# A nanobody against 6-carboxy-5,6,7,8-tetrahydropterin synthase

The target is bacterial 6-carboxy-5,6,7,8-tetrahydropterin synthase.

Target sequence: MIYVTRREVFSASHRLYNERWSDEKNEEVFGKCNNLYGHGHNYVLEITVAGNIDPETGYVIDTKLLKWIIRKNIIEKVDHKHLNLDVDFMKGIIPTAENIAVAFWNQIINKIPSGKLYSIKLYETENNYFEYKG

Starting nanobody, numbered sequentially rather than by an antibody scheme: EVQLVESGGGLVQAGGSLRLFCAASGFTISSYAVAWLRQAPGKRREWVALIAIDGSTYYADSVKDRFTISRDNAKNTVSLQMNSLKPEDTAIYFCARSTEDGGQLWGQGTQVTVSS

Here is the predicted structure of the unmutated complex.
């Protein structure tokens, strides 16, 4: 089993709030992350496809194809966007790193024509990442 | 038995058109992302076009605006319409999907030859 990882970077803003809660409860639970005008991160996204080397090609997946899938379905939709307001697949989702990672998985899981989507790692800061494996 | 079979290849003059077909048996083609790839003599197999489960389509830069991938669920096929063909499009064309064990299912391929 070979693991092929594509790394992308993007910038986005978000606000953490639960629309079913009062403003007071949102402030209590999310604190500074509930700021009405939001706040931003420089995210790093790593997407890993696992698969067997094809004996005819020597590849698990064409990396140009993998790049295109990730960029069209994720990066172009989120880069320089407000995740709460500008991203249709985030509607109704509190944009925590955990929920963002799951949403990104769902954007591409059905578009992989070779290998299997193995994991998504999302860094909000350089020292921490959140990993989703389906 | 689970199979993909490519057809529709042939010899065509530069500037001409050709339509390739990818027929699925043993599974429902609309349940998978399906790619077209090609392999020219002495070159690596490269992706050309993709149709996702939701019907969205993707193309390599070299064929964008000349090739169109589509799916016919009733016939259980994916097709590739190739227009404005060039000699550099000469290759064996394969359709592919993923397998449950993380591999790739291919057909035998269909030869496309574009004469100048």
């Amino acid at each position: 089993m070979i693991y092929v990882t594509r790394r992308e970077v993007f910038s986005a803003s978000h606000r953490l709030y639960n629309e079913r809660w009062s403003d007071e409860k949102n402030e209590e639970v999310f604190g500074k992350c509930n700021n009405l005008y939001g706040h931003g991160h420089n995210y790093v996204l790593e997407i890993t496809v696992a698969g067997n080397i094809d004996p005819e090609t020597g590849y698990v997946i064409d990396t140009k194809l993998l790049k295109w899938i990730i960029r069209k379905n994720i990066i172009e939709k989120v880069d320089h966007k407000h995740l709460n307001l500008d991203v249709d697949f985030m509607k109704g989702i509190i944009p925590t790193a955990e929920n963002i990672a799951v949403a990104f998985w769902n954007q591409i899981i059905n578009k992989i024509p070779s290998g299997k989507l193995y994991s998504i790692k999302l860094y909000e800061t350089e020292n921490n990442y959140f990993e989703y494996k389906g | 038995e689970v199979q993909l079979v490519e057809s529709g290849g042939g010899l065509v003059q530069a500037g001409g058109s050709l339509r390739l077909f990818c027929a699925a048996s043993g599974f429902t083609i609309s349940s998978y992302a399906v790619a077209w790839l090609r392999q020219a003599p002495g070159k690596r197999r490269e992706w050309v076009a993709l149709i996702a489960i939701d019907g969205s389509t993707y193309y390599a830069d070299s064929v964008k605006d000349r090739f169109t991938i589509s799916r016919d669920n009733a016939k259980n096929t994916v097709s590739l319409q190739m227009n404005s063909l060039k000699p550099e499009d000469t290759a064996i064309y394969f359709c592919a999907r993923s397998t449950e064990d993380g591999g790739q299912l291919w057909g035998q391929g269909t030869q496309v030859t574009v004469s100048s």

All structures and binding changes described here are computed predictions, not laboratory measurements.

## The CDR loops at target N110, K111 and N52

The first trial pairs I53R in CDR2 with D101E in CDR3. The variant is predicted to preserve the affinity of the parent, meaning the best design so far. Binder I53 rests against target N110, and arginine keeps that contact while adding hydrogen bonds, including one between the backbones. Residue 101 bonds to target N52 through its backbone, which either acid can do. Binder W47 loses its contact with target K64. The extra bonds bring no net gain, and neither swap is kept.

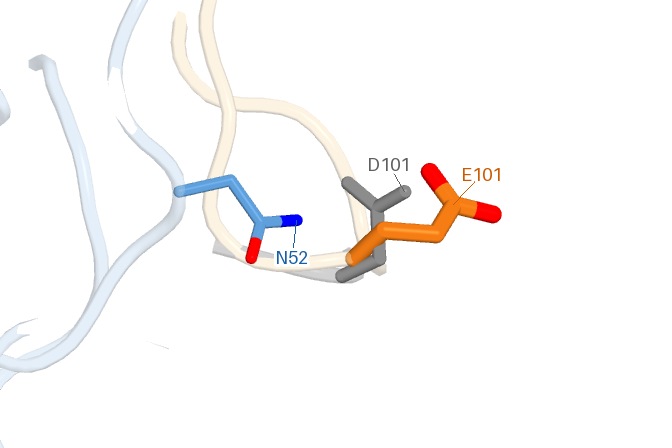
D101E beside target N52, with the old side chain in gray, the new one in orange and target residues in blue. Here and below, any dashes link polar atoms that lie close in one sampled model; the text follows the consensus of the predictions, so the two can differ.

The next trial is A52G in CDR2, and the takeaway is that predicted binding improves. The alanine lies against target K111, whereas glycine only grazes N110 and K111. Next door, binder I53 gains a backbone hydrogen bond with target N110. Removing the methyl group may let the loop settle closer, although a similar bond in the first trial came with no net benefit. The A52G design becomes the parent.

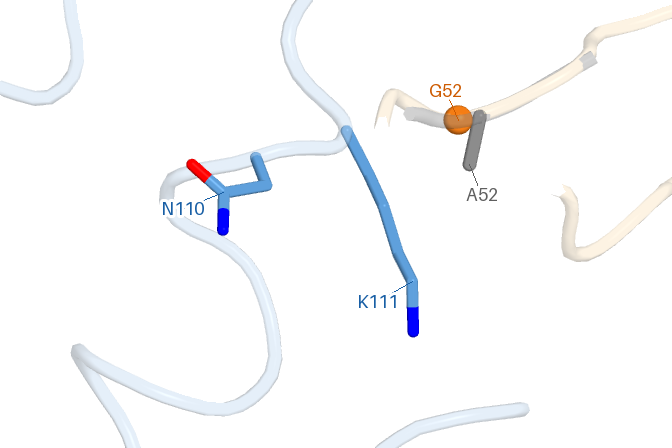
A52G with target N110 and K111.

Also in CDR2, L50K comes together with D54T. This variant is predicted to perform far worse than the parent, and it yields no reliable bound structure. In the parent, binder L50 sits among target L65, I69 and P113, while binder D54 forms a salt bridge with target K111. One swap puts a charge into a hydrophobic patch and the other removes an ion pair, so either could be responsible. Both are dropped.

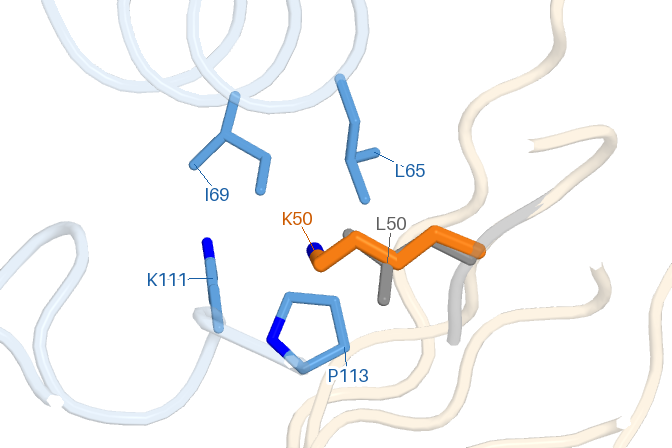
L50K with target L65, I69, K111 and P113.

In CDR3, the combination of E100Q and G102I is likely a large setback for predicted binding. The parent uses its backbone at both positions, with E100 bonding to target K116 and G102 to the backbone of target N52. The variant cannot be placed on the target with confidence. A branched isoleucine might distort this stretch, and the lost negative charge near K116 might also matter, but the trial cannot separate the two. The parent stays.

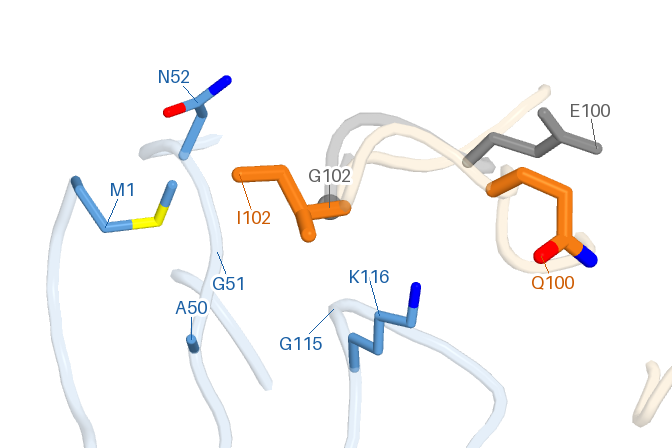
G102I and E100Q near target N52, G115 and K116.

## Target P113 and the helical face

Against the parent, A35S in CDR1 loses by a wide margin on predicted binding. Binder A35 presses its methyl group against the ring of target P113, and with serine no dependable complex emerges. The added hydroxyl is small, but burying it without a hydrogen-bond partner would be costly, which may explain the result. Alanine is retained.

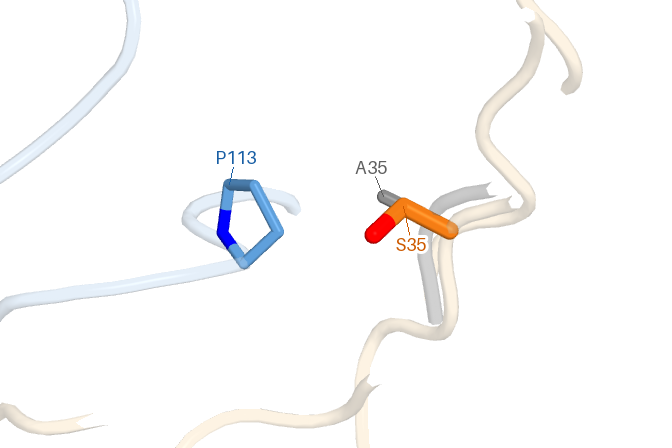
A35S beside target P113.

With I53L and Y58W together in CDR2, computed affinity appears lower than the parent's. Leucine still touches target N110 but lacks the backbone hydrogen bond that I53 makes there. Binder Y58 lies against target K72, N73 and K111 and hydrogen-bonds to the last two. Tryptophan reaches target W68 and stays on K72 and N73, but gives up those bonds and the K111 contact. Binder R44 also slips off target Y59. The loss cannot be assigned to one swap, and neither is kept.

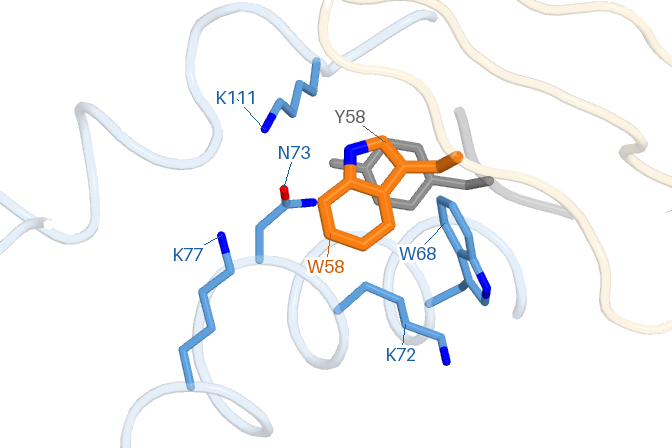
Y58W among target W68, K72, N73, K77 and K111.

Y58I, made alone, is predicted to enhance affinity. Isoleucine also forgoes the tyrosine's hydrogen bonds, so they are evidently dispensable. It packs against W68, I69 and K72 on the target's helix, and binder S56 picks up a hydrogen bond to target K111. Neither the tyrosine nor the tryptophan contacts I69, which suggests that a compact aliphatic side chain fits this hydrophobic surface better than an aromatic ring. Y58I joins A52G in the parent.

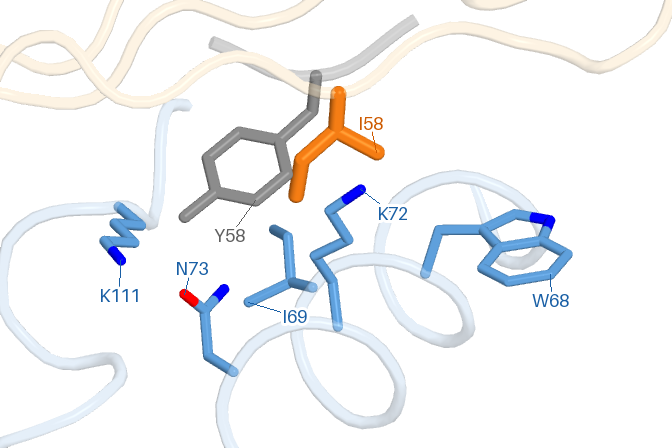
Y58I with target W68, I69, K72, N73 and K111.

## CDR3 along target P113 to K116

For S98D with G103A, the takeaway is that predicted binding deteriorates sharply. In the parent, binder S98 bonds backbone to backbone with target P113 and lies against P113 and S114, while binder G103 just brushes target S114 and G115. The variant has no trustworthy bound arrangement. Aspartate may bring a charge too close to an uncharged stretch of loop, or alanine may hinder a turn that needs glycine. Both swaps are discarded.

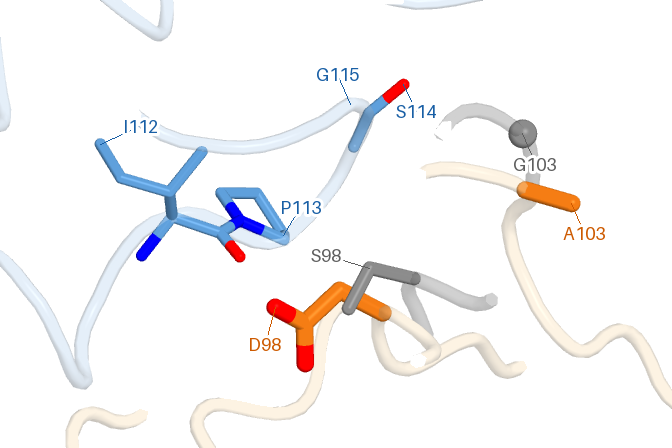
S98D and G103A along target I112, P113, S114 and G115.

The variant combining G102D and Q104I is predicted to perform better than the parent. Aspartate keeps the glycine's backbone bond with target N52 and adds packing and a salt bridge with target K116, so position 102 can accommodate a side chain. Isoleucine gives up the glutamine's hydrogen bond to target S114, but stays against that residue and reaches target D54.

Elsewhere, binder E100 loses its backbone bond to K116, and binder S98 no longer packs against P113. The new ion pair and the wider packing are both plausible sources of the gain, and neither is tested alone. Both swaps are carried forward.

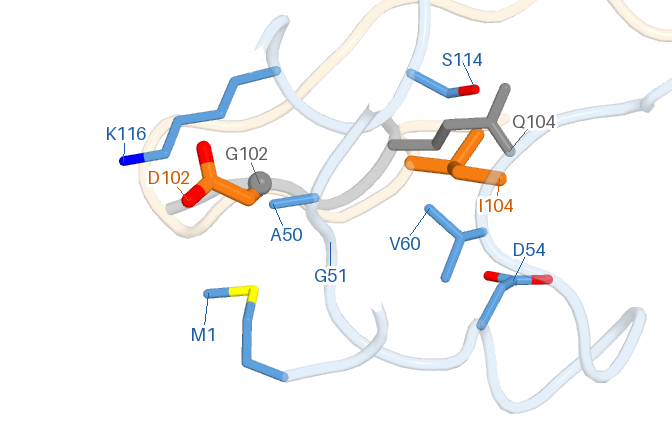
G102D and Q104I with target residues including D54, S114 and K116.

S98A is likely a wash for predicted binding. Like serine, alanine makes the backbone hydrogen bond with target P113 and rests on target S114. The hydroxyl therefore seems to contribute little, and the useful feature may be a small residue with a well-placed backbone. The parent keeps its serine.

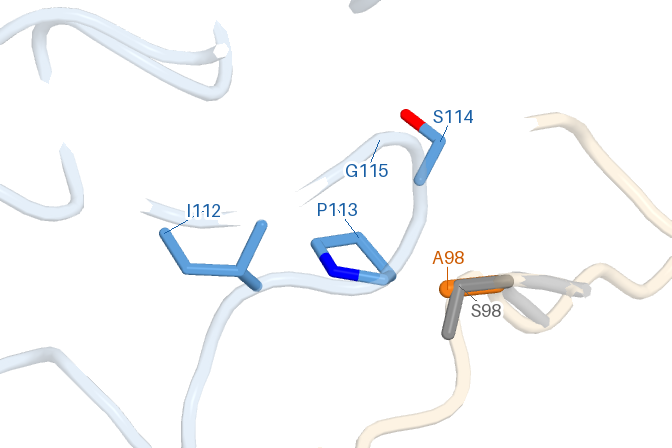
S98A next to target I112, P113, S114 and G115.

Against the parent, G52T in CDR2 with S98K in CDR3 loses heavily on predicted binding. Threonine presses on target K111, which glycine hardly touches. Lysine keeps the backbone bond with target P113 and the S114 contact, and adds packing on P113 and a hydrogen bond to the backbone of target G115. Binder D102 also bonds to G115, and binder W106 reaches target E56.

In CDR1, however, A33 loses contact with target K111 and P113, and A35 loses P113. The added bulk at one or both sites may lever CDR1 away, a cost that the new contacts fail to repay. Neither swap is kept.

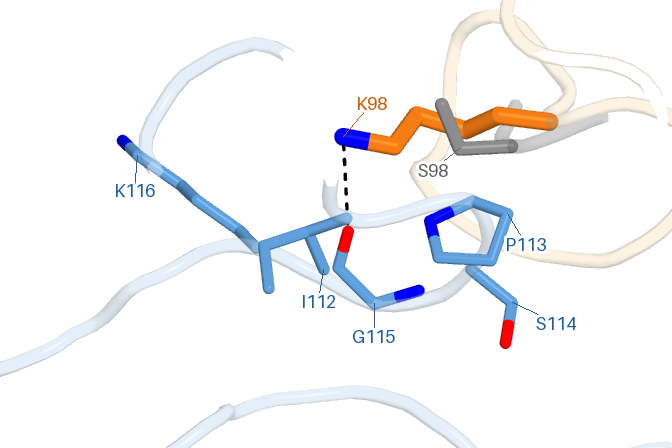
S98K alongside the target stretch from I112 to K116.

## The hydrophobic patch and its margins

With L50S in CDR2 and G103E in CDR3, computed affinity appears far lower than the parent's. Binder L50 now spans target L65, I69, K111 and P113, whereas serine only skims L65 and P113. Residue 103 remains peripheral, trading faint contact with target S114 and G115 for faint contact with N52. Binder D61 gains a contact with target W68. The emptied hydrophobic patch is the more obvious explanation, although losing the glycine may contribute. The parent is unchanged.

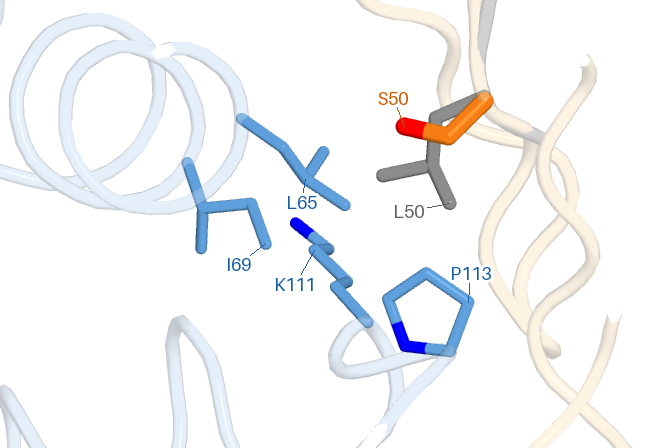
L50S facing target L65, I69, K111 and P113.

S56L in CDR2 together with I104V in CDR3 is predicted to lower affinity greatly. Leucine packs against target K111, which S56 only lightly touches in the current parent, while binder L50 loses its own K111 contact. The shorter valine stays on target S114 but no longer reaches target D54. Binder S98 regains packing on target P113, and binder W106 meets target E56. Crowding at K111 or reduced reach at 104 could be at fault, though these modest shifts do not fully explain so large a loss. Both swaps are dropped.

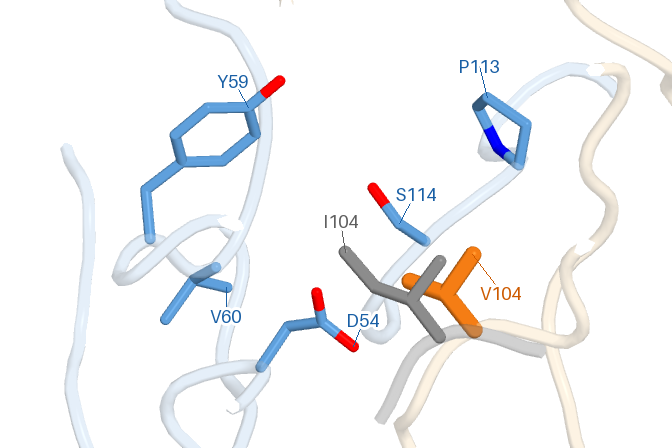
I104V with target D54, Y59, V60, P113 and S114.

For L50D alone, the takeaway is that predicted binding deteriorates severely. No credible complex is found once aspartate replaces the leucine lying against target L65, I69, K111 and P113. A carboxylate is expensive to strip of water, and the nearby lysine apparently cannot compensate in such nonpolar surroundings. Leucine stays.

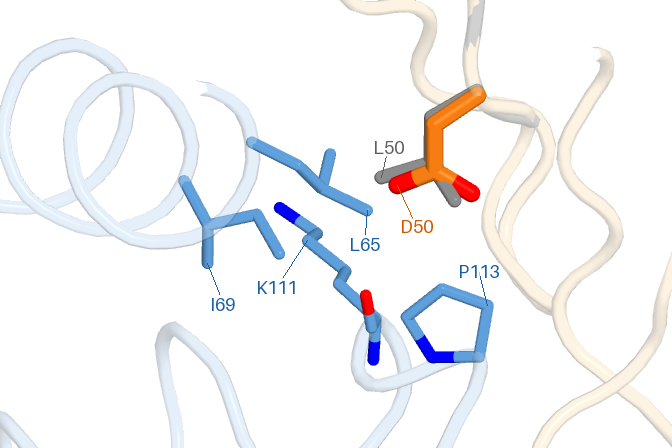
L50D, overlaid on the parent's pose, with target L65, I69, K111 and P113.

The L50I variant is predicted to perform far worse than the parent. Isoleucine still contacts target L65, I69 and P113 but loses K111. The effects spread: binder W47 loses its backbone hydrogen bond and packing with target D62, and binder I58 comes away from target W68. Isoleucine has the same volume as leucine but branches closer to the backbone, so shape appears to matter here as well as hydrophobicity. The swap is not kept.

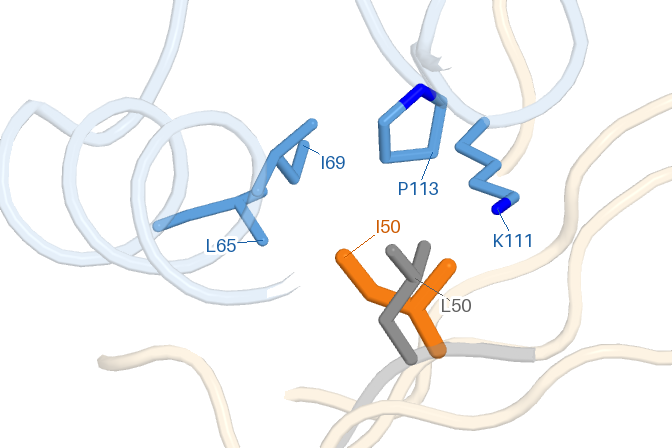
L50I against target L65, I69, K111 and P113.

## The complex as a whole

The best design overall carries A52G, Y58I, G102D and Q104I. It is predicted to bind far better than the starting nanobody, and its interface is modelled with confidence.

Final sequence: EVQLVESGGGLVQAGGSLRLFCAASGFTISSYAVAWLRQAPGKRREWVALIGIDGSTIYADSVKDRFTISRDNAKNTVSLQMNSLKPEDTAIYFCARSTEDDGILWGQGTQVTVSS

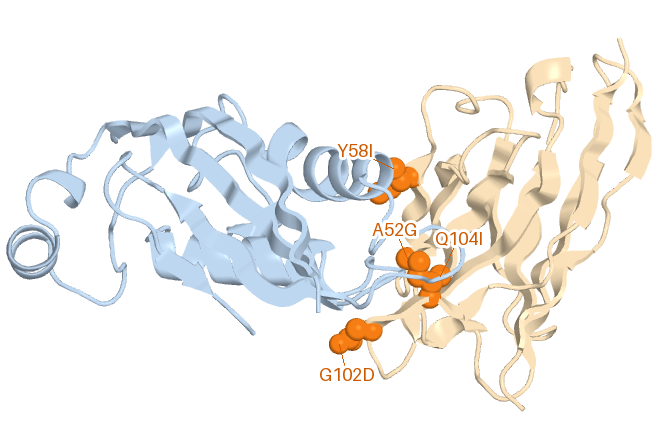
The final complex, with the target in pale blue, the binder in pale orange and side chains that differ from the start as orange spheres.

The predictions favor a close-fitting hydrophobic center on target L65, W68, I69 and P113. On the binder, that means leucine specifically at 50, a compact aliphatic residue such as isoleucine at 58, and alanine at 35. Glycine is preferred at 52, and either serine or alanine serves at 98, where the backbone bonds to target P113.

Around this center, the favored design pairs binder D54 with target K111 and binder D102 with target K116, and lays binder I104 against target D54 and S114. The swaps at 102 and 104 are supported only as a pair. The framework also takes part, though its residues go untested: binder R45 forms a salt bridge with target E56, W47 covers target D62, K64, L65 and W68, and W106 meets target D54 and T57.

The predictions argue against charge, polarity or altered branching at binder position 50, and against a hydroxyl at 35. Less firmly, because the evidence comes from paired swaps, they disfavor bulk at 52, 56 and 98, charge at 98, a shorter side chain at 104 and replacement of G103. Added contacts are a poor trade when they come with the loss of packing around target P113.